# A minibinder against a bacterial MerR family regulator

The starting design was an 84-residue minibinder that laid its first and third helices against a mostly helical site on a bacterial MerR family transcriptional regulator. All structures and all shifts in binding described here were computed, and none was checked by experiment.

Target sequence, possibly a single domain: MPILDDEPCLTIGVVHTKLGLHPQTIRHWEKLGLVRPHRVQNGTRVRMFSAKDLERISLIKRWMDELGVNLAGVEIMLRMHEQIEQLAEQSARERQALVDQYETEIRRLKDMLLRVQAERR

Starting binder: SPLRRRLRRKIRELKEQFIVPMAQFFQNPGGDPDFRDLDFDDPEEALEKLAEGMSPRNAKIFRKFFRYFERQLRRLEEEIDDDD

A model of the two together, with the target as the first chain:
Amino acid sequence: MPILDDEPCLTIGVVHTKLGLHPQTIRHWEKLGLVRPHRVQNGTRVRMFSAKDLERISLIKRWMDELGVNLAGVEIMLRMHEQIEQLAEQSARERQALVDQYETEIRRLKDMLLRVQAERR
Amino acid sequence: SPLRRRLRRKIRELKEQFIVPMAQFFQNPGGDPDFRDLDFDDPEEALEKLAEGMSPRNAKIFRKFFRYFERQLRRLEEEIDDDD
Repeated sequence: MPILDDEPCLTIGVVHTKLGLHPQTIRHWEKLGLVRPHRVQNGTRVRMFSAKDLERISLIKRWMDELGVNLAGVEIMLRMHEQIEQLAEQSARERQALVDQYETEIRRLKDMLLRVQAERR
Repeated sequence: SPLRRRLRRKIRELKEQFIVPMAQFFQNPGGDPDFRDLDFDDPEEALEKLAEGMSPRNAKIFRKFFRYFERQLRRLEEEIDDDD
């Protein structure tokens, strides 16, 4: 699934079936800029949704159902969610870079120690 | 850990960037609450200060938003603690 995460391969009818949302609701959210499905090049410009789009739609539905926020509140929550995701990604990259740096430094110290030991003999 | 301190600083910035304006959005007209002394390390106290002056309906919605946001940020902090 990660390989196709951004791939727009689902129609609005499939989104309706999977999430139980009326297509008119999904179109309304698109009009408000809350979701941005890809339009496939054909005579009708059919809306195609990715797995990422489904996750976003599912979050919006969950927030409105469980928290009672209106669509203006949803917009703020989407921005906050995106910032949290970006922070999580940035933190993960920084942690990996630090691990790589430590591994390199440990290797350098081991090589230096071996050279010093060899020179003493 | 430097990564932990940097993450905690960024989390505090996110709280101020989103939680405070959201609380202001739900305040009654003409309200001017002073949010400068909020302590997000005590989230229940922060929540009560942020919700002061809201209608009962707006306070109910805001508390759900606040608790959802706090859970997401706590989860992120826990991921970093697990890496230590």

On binder helix 1, L7, L14, F18 and M22 followed the target from L87 back to I76. On helix 3, F65, Y68, F69, L73 and L76 covered target W63, L67, M77, M80, I84, L87 and A88. At one end, binder R6 and D83 formed salt bridges with target E94 and R95, respectively.

## The hydrophobic faces of helices 1 and 3

Trial 1 combined F18V and K64W in the binder. F18 had rested against target R79, M80 and Q83, and K64 against target L67. Predicted binding was greatly reduced. The variant could not be placed reliably, so its contacts were unknown. Valine may have been too short to replace the ring, or tryptophan too bulky beside L67.

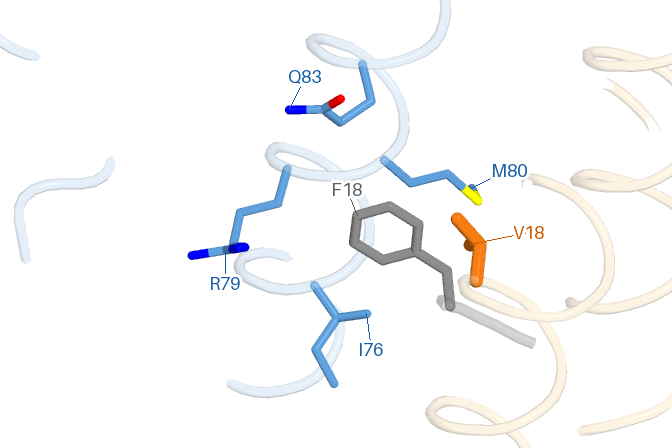
F18V laid onto the earlier pose, with the old side chain gray, the new one orange, and target I76, R79, M80 and Q83 blue. Only one of the repeated predictions is pictured each time, with dashes for its possible hydrogen bonds; a bond that most other predictions lack is treated as absent in the text.

Trial 2 made the change L76Y, at a leucine that touched target L87 and A88. The variant was inferior by the score. No dependable pose emerged, leaving only the conjecture that a long, polar-tipped ring fitted this aliphatic patch less well than leucine.

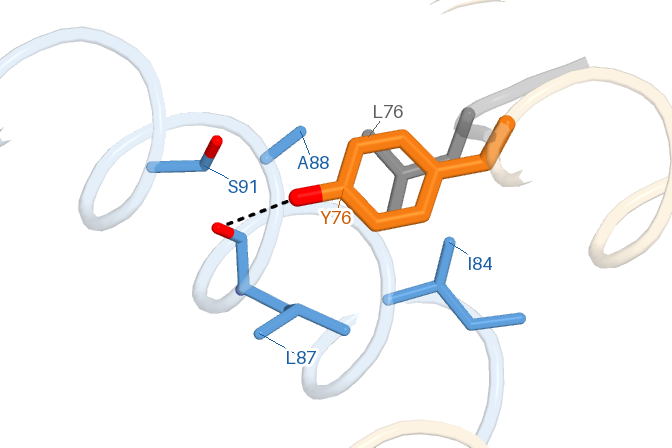
L76Y beside target I84, L87, A88 and S91.

Trial 3 paired F26N with F65M. Binder F26 had no lasting contact with the target, while F65 lay against target M77. Predicted affinity increased sharply, and both changes entered the working design. M65 kept M77 and also reached target loop residue V69, while N26 made no regular contact. A flexible methionine may have followed this surface better than a rigid ring, although neither change was tested alone.

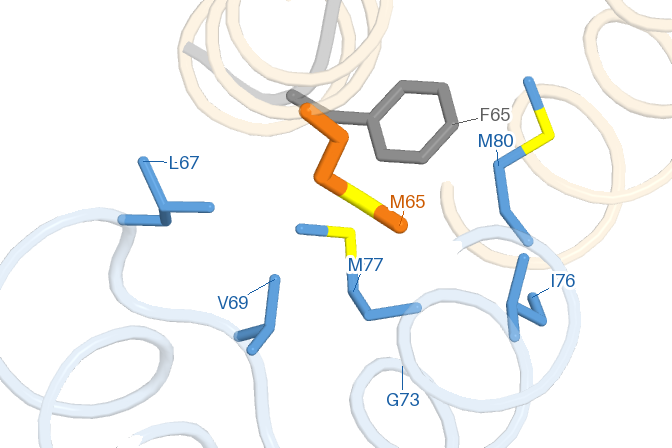
F65M among target L67, V69, G73, I76, M77 and M80.

Trial 4 introduced L7Q and F18Q, replacing side chains that touched target L87 and target R79, M80 and Q83, respectively. The result was far inferior to the working design by the score. Q7 hydrogen-bonded to target S91 and E94, and binder I11 took up contact with L87. Q18 kept M80 and hydrogen-bonded to Q83 but lost R79. The new bonds probably did not repay the loss of hydrophobic packing, since an amide must give up bonds to water to make them.

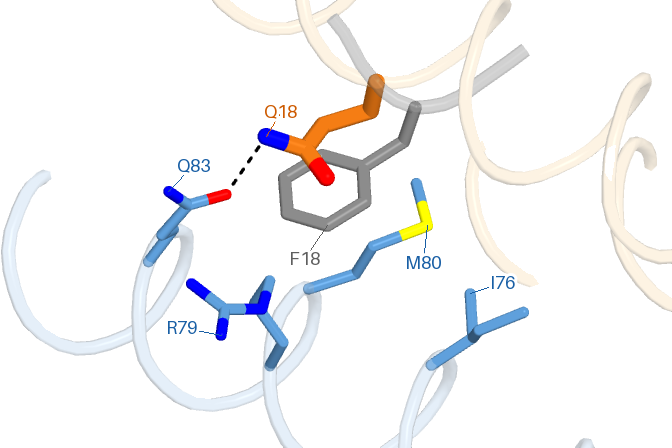
F18Q with target I76, R79, M80 and Q83.

Trial 5 tested F18M with F69W. Binder F18 spanned target R79, M80 and Q83, and F69 now touched target M77, M80 and I84. Predicted affinity decreased. W69 added target W63 and H81, but M18 held only M80, and binder K10 lost its hydrogen bond to target Q90. Losses along helix 1 may have outweighed the wider reach of tryptophan, or the larger ring may itself have disturbed the fit.

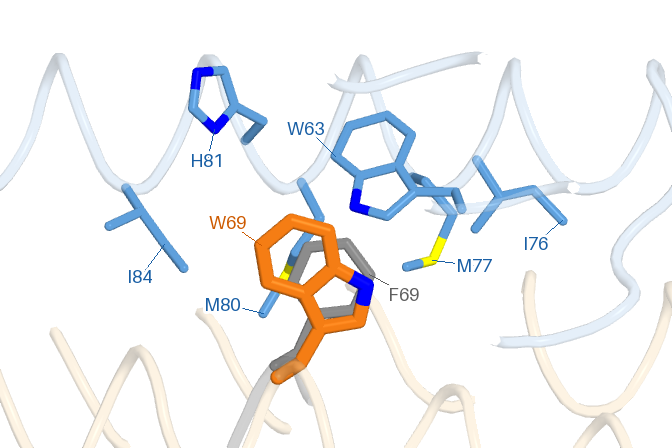
F69W among target W63, I76, M77, M80, H81 and I84.

Trial 6 was Y68W. In the working design, this tyrosine lay against target W63 and M77 and hydrogen-bonded to W63. Predicted binding was improved, and the change was carried forward with F26N and F65M. W68 lacked the hydrogen bond but touched target W63, L67, M77, M80, H81 and I84. Binder M65 gained target I76, and binder Q72 took over from L73 against I84. The broad indole ring apparently covered enough nonpolar surface to outweigh the lost bond.

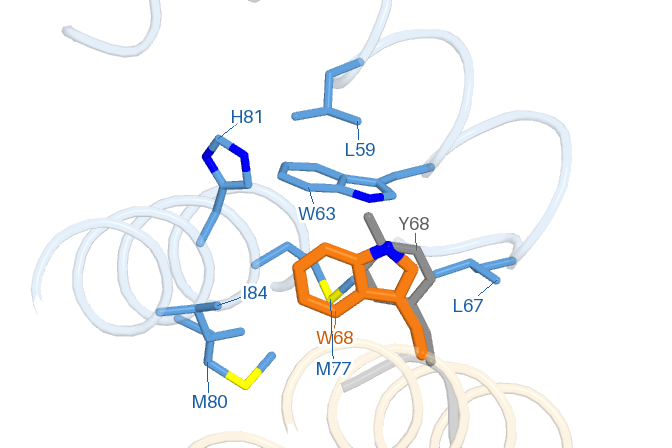
Y68W among target W63, L67, M77, M80, H81 and I84.

## The charged end and the central phenylalanines

Trial 7 made D83S, at an aspartate that formed a salt bridge with target R95. Predicted binding was essentially unchanged, and the change was not kept. S83 only grazed R95, and binder L3 lost contact with target E94. Salt bridges at the edge of an interface compete with water, which may explain why this one mattered little.

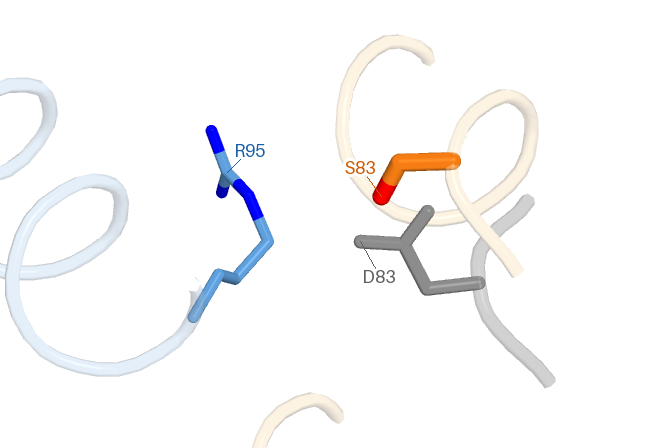
D83S beside target R95.

Trial 8 combined F18Q with F69L. Both rings had touched target M80, with F18 also meeting R79 and Q83, and F69 meeting I84. Predicted affinity decreased steeply. The variant's placement was too uncertain to assign contacts. Removing both rings plausibly left M80 poorly covered.

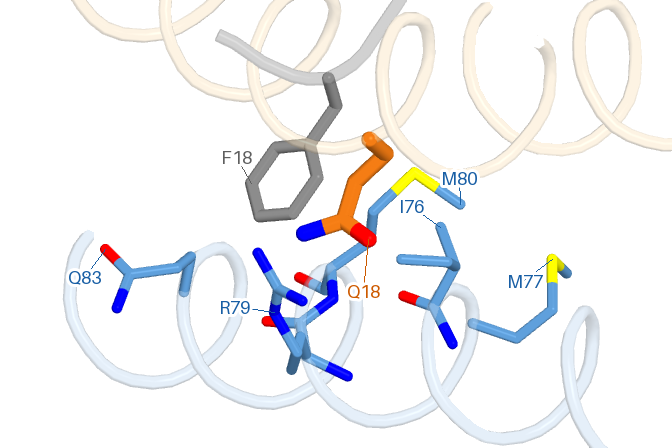
F18Q laid onto the earlier pose, with target I76, M77, R79, M80 and Q83.

Trial 9 joined F69L to L73I. Binder F69 sat against target M80 and I84, whereas L73 by now only brushed I84. By the score, this variant was far inferior. L69 retained M80 alone, and I73 had no persistent partner. Binder L14 gained I84, while binder I61 lost target G68. The smaller leucine probably could not bridge M80 and I84, though isoleucine, which branches close to the backbone, may also have unsettled helix 3.

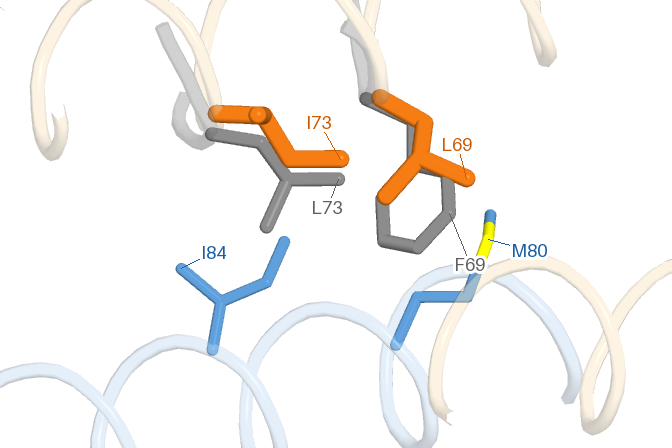
F69L and L73I with target M80 and I84.

Trial 10 reversed a charge with K10E. The lysine had leaned on target L87, hydrogen-bonded to Q90 and formed a salt bridge with E94. Predicted affinity stayed about level, and the working design kept lysine. E10 lost both polar interactions but still touched L87, suggesting that any contribution here came mainly from the carbon stem of the side chain.

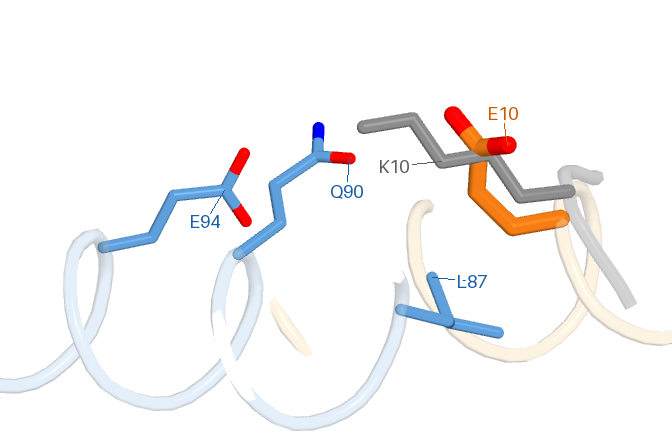
K10E with target L87, Q90 and E94.

Trial 11, I80V, shortened a binder side chain that rested on target R95. The score did not meaningfully separate the two designs, so isoleucine stayed. V80 still reached R95, and the missing carbon was apparently not needed for that contact.

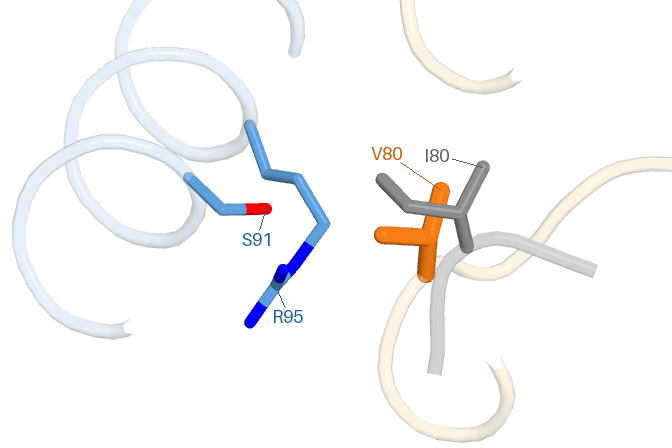
I80V near target S91 and R95.

## The target loop and the helix that follows it

Trial 12 made the same substitution elsewhere, I61V, where the binder met target loop residues G68 and V69. Predicted binding was about the same, and the change was not adopted. V61 preserved both contacts, probably because valine shares the branched base of isoleucine.

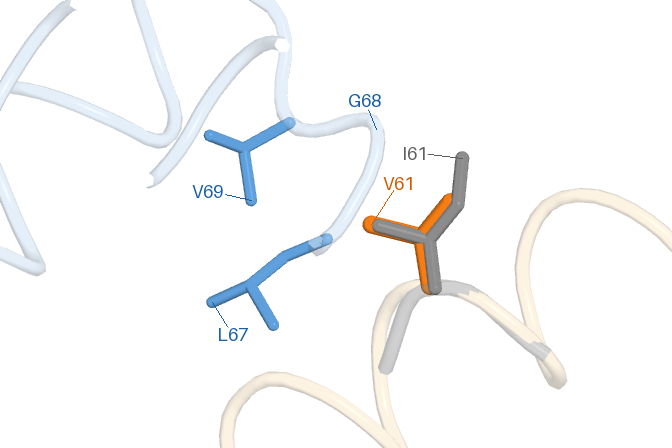
I61V beside target L67, G68 and V69.

Trial 13 repeated L7Q and F18Q, now with W68 present in the binder. As before, L7 had touched target L87, and F18 target R79, M80 and Q83. A large decrease in predicted affinity followed. Q7 again hydrogen-bonded to target S91 and E94, but Q18 held no stable contact. Binder L14 and L73 gained target I84 as W68 lost it, and binder I80 left target R95. The tryptophan seemingly could not compensate for two polar replacements on helix 1.

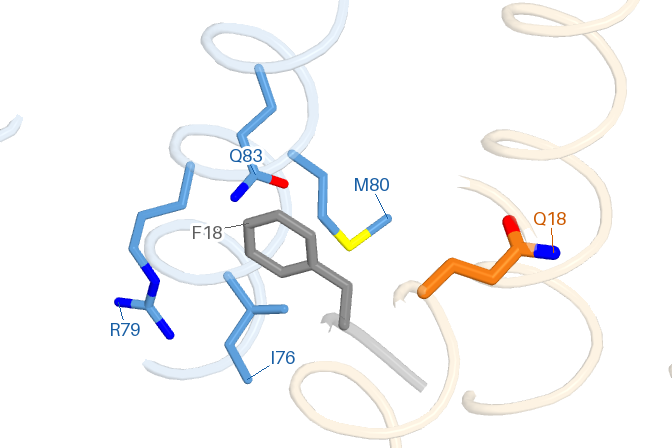
F18Q near target I76, R79, M80 and Q83.

Trial 14 tested I61L, exchanging the isoleucine on target G68 and V69 for its isomer. Predicted binding was reduced. L61 kept V69 but lost G68. Since the smaller valine had held both, branching at the beta carbon appeared to matter more than volume against this loop.

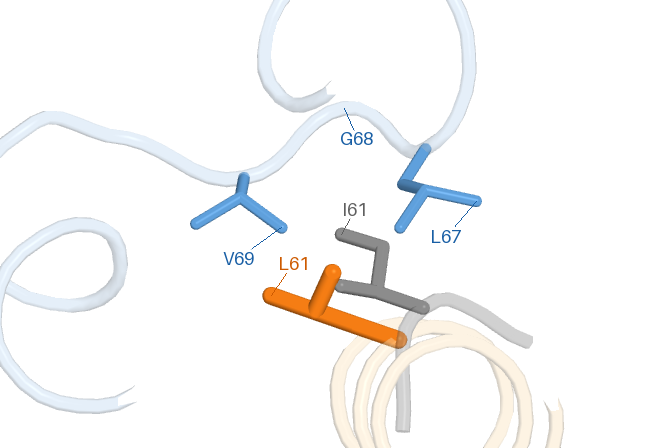
I61L beside target L67, G68 and V69.

Trial 15 combined F18Q, at the ring on target R79, M80 and Q83, with I61V, at the contact with target G68 and V69. The pair proved inferior by the score. V61 retained both loop contacts, but Q18 touched only M80. Binder M65 lost target I76, and binder L73 regained target I84. Because I61V alone had been neutral in the same working design, F18Q was the likely cause, probably through its poorer coverage of the target helix.

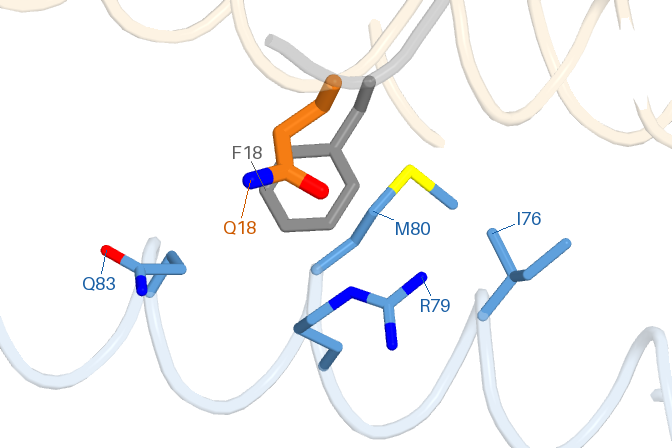
F18Q alongside target I76, R79, M80 and Q83.

Trial 16 made E79Y, at a glutamate that formed a salt bridge with target R95. Predicted binding was effectively unchanged, and glutamate was retained. Y79 made only glancing contact with R95. As with binder D83, this single salt bridge seemed dispensable, perhaps because the other acidic residue remained.

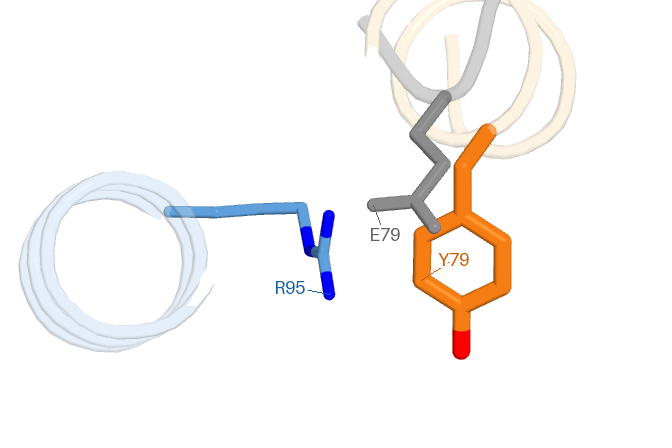
E79Y beside target R95.

## The whole interface

The best design overall came from trial 6 and carried F26N, F65M and Y68W. It was far superior to the starting design by the score, and its interface was modelled with confidence.

Final binder: SPLRRRLRRKIRELKEQFIVPMAQFNQNPGGDPDFRDLDFDDPEEALEKLAEGMSPRNAKIFRKMFRWFERQLRRLEEEIDDDD

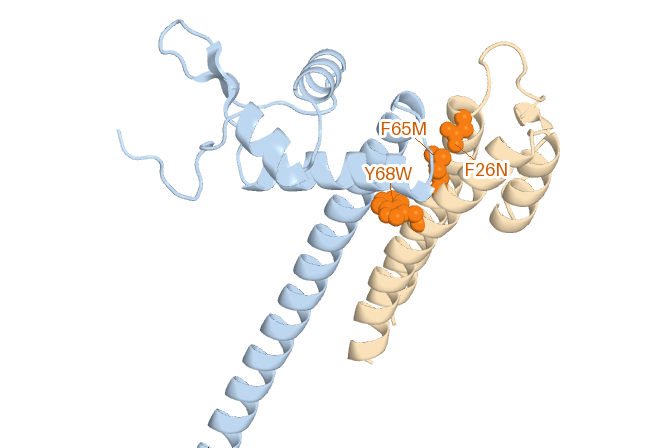
The final complex, with the target pale blue, the binder pale orange, and the side chains changed by F26N, F65M and Y68W as orange spheres.

The predictions favored broad hydrophobic coverage of the target around W63, M77, M80 and I84. Tryptophan at binder position 68 gave the one gain traced to a single change. Flexible methionine at 65, reaching target V69, I76 and M77, was favored in company with N26. Phenylalanine was preferred at binder positions 18 and 69, both against target M80. Every variant that replaced either had reduced predicted binding, although each carried a second change, and the evidence was clearest for F18.

Around this core, the predictions favored a beta-branched residue, isoleucine or valine, at binder position 61, and leucine over tyrosine at 76. Binder positions 10, 79, 80 and 83, near target E94 and R95, each tolerated the one substitution tried. The changes to avoid, by these predictions, were those that shrank the central rings or put glutamine in place of hydrophobic residues on helix 1, even when new hydrogen bonds formed.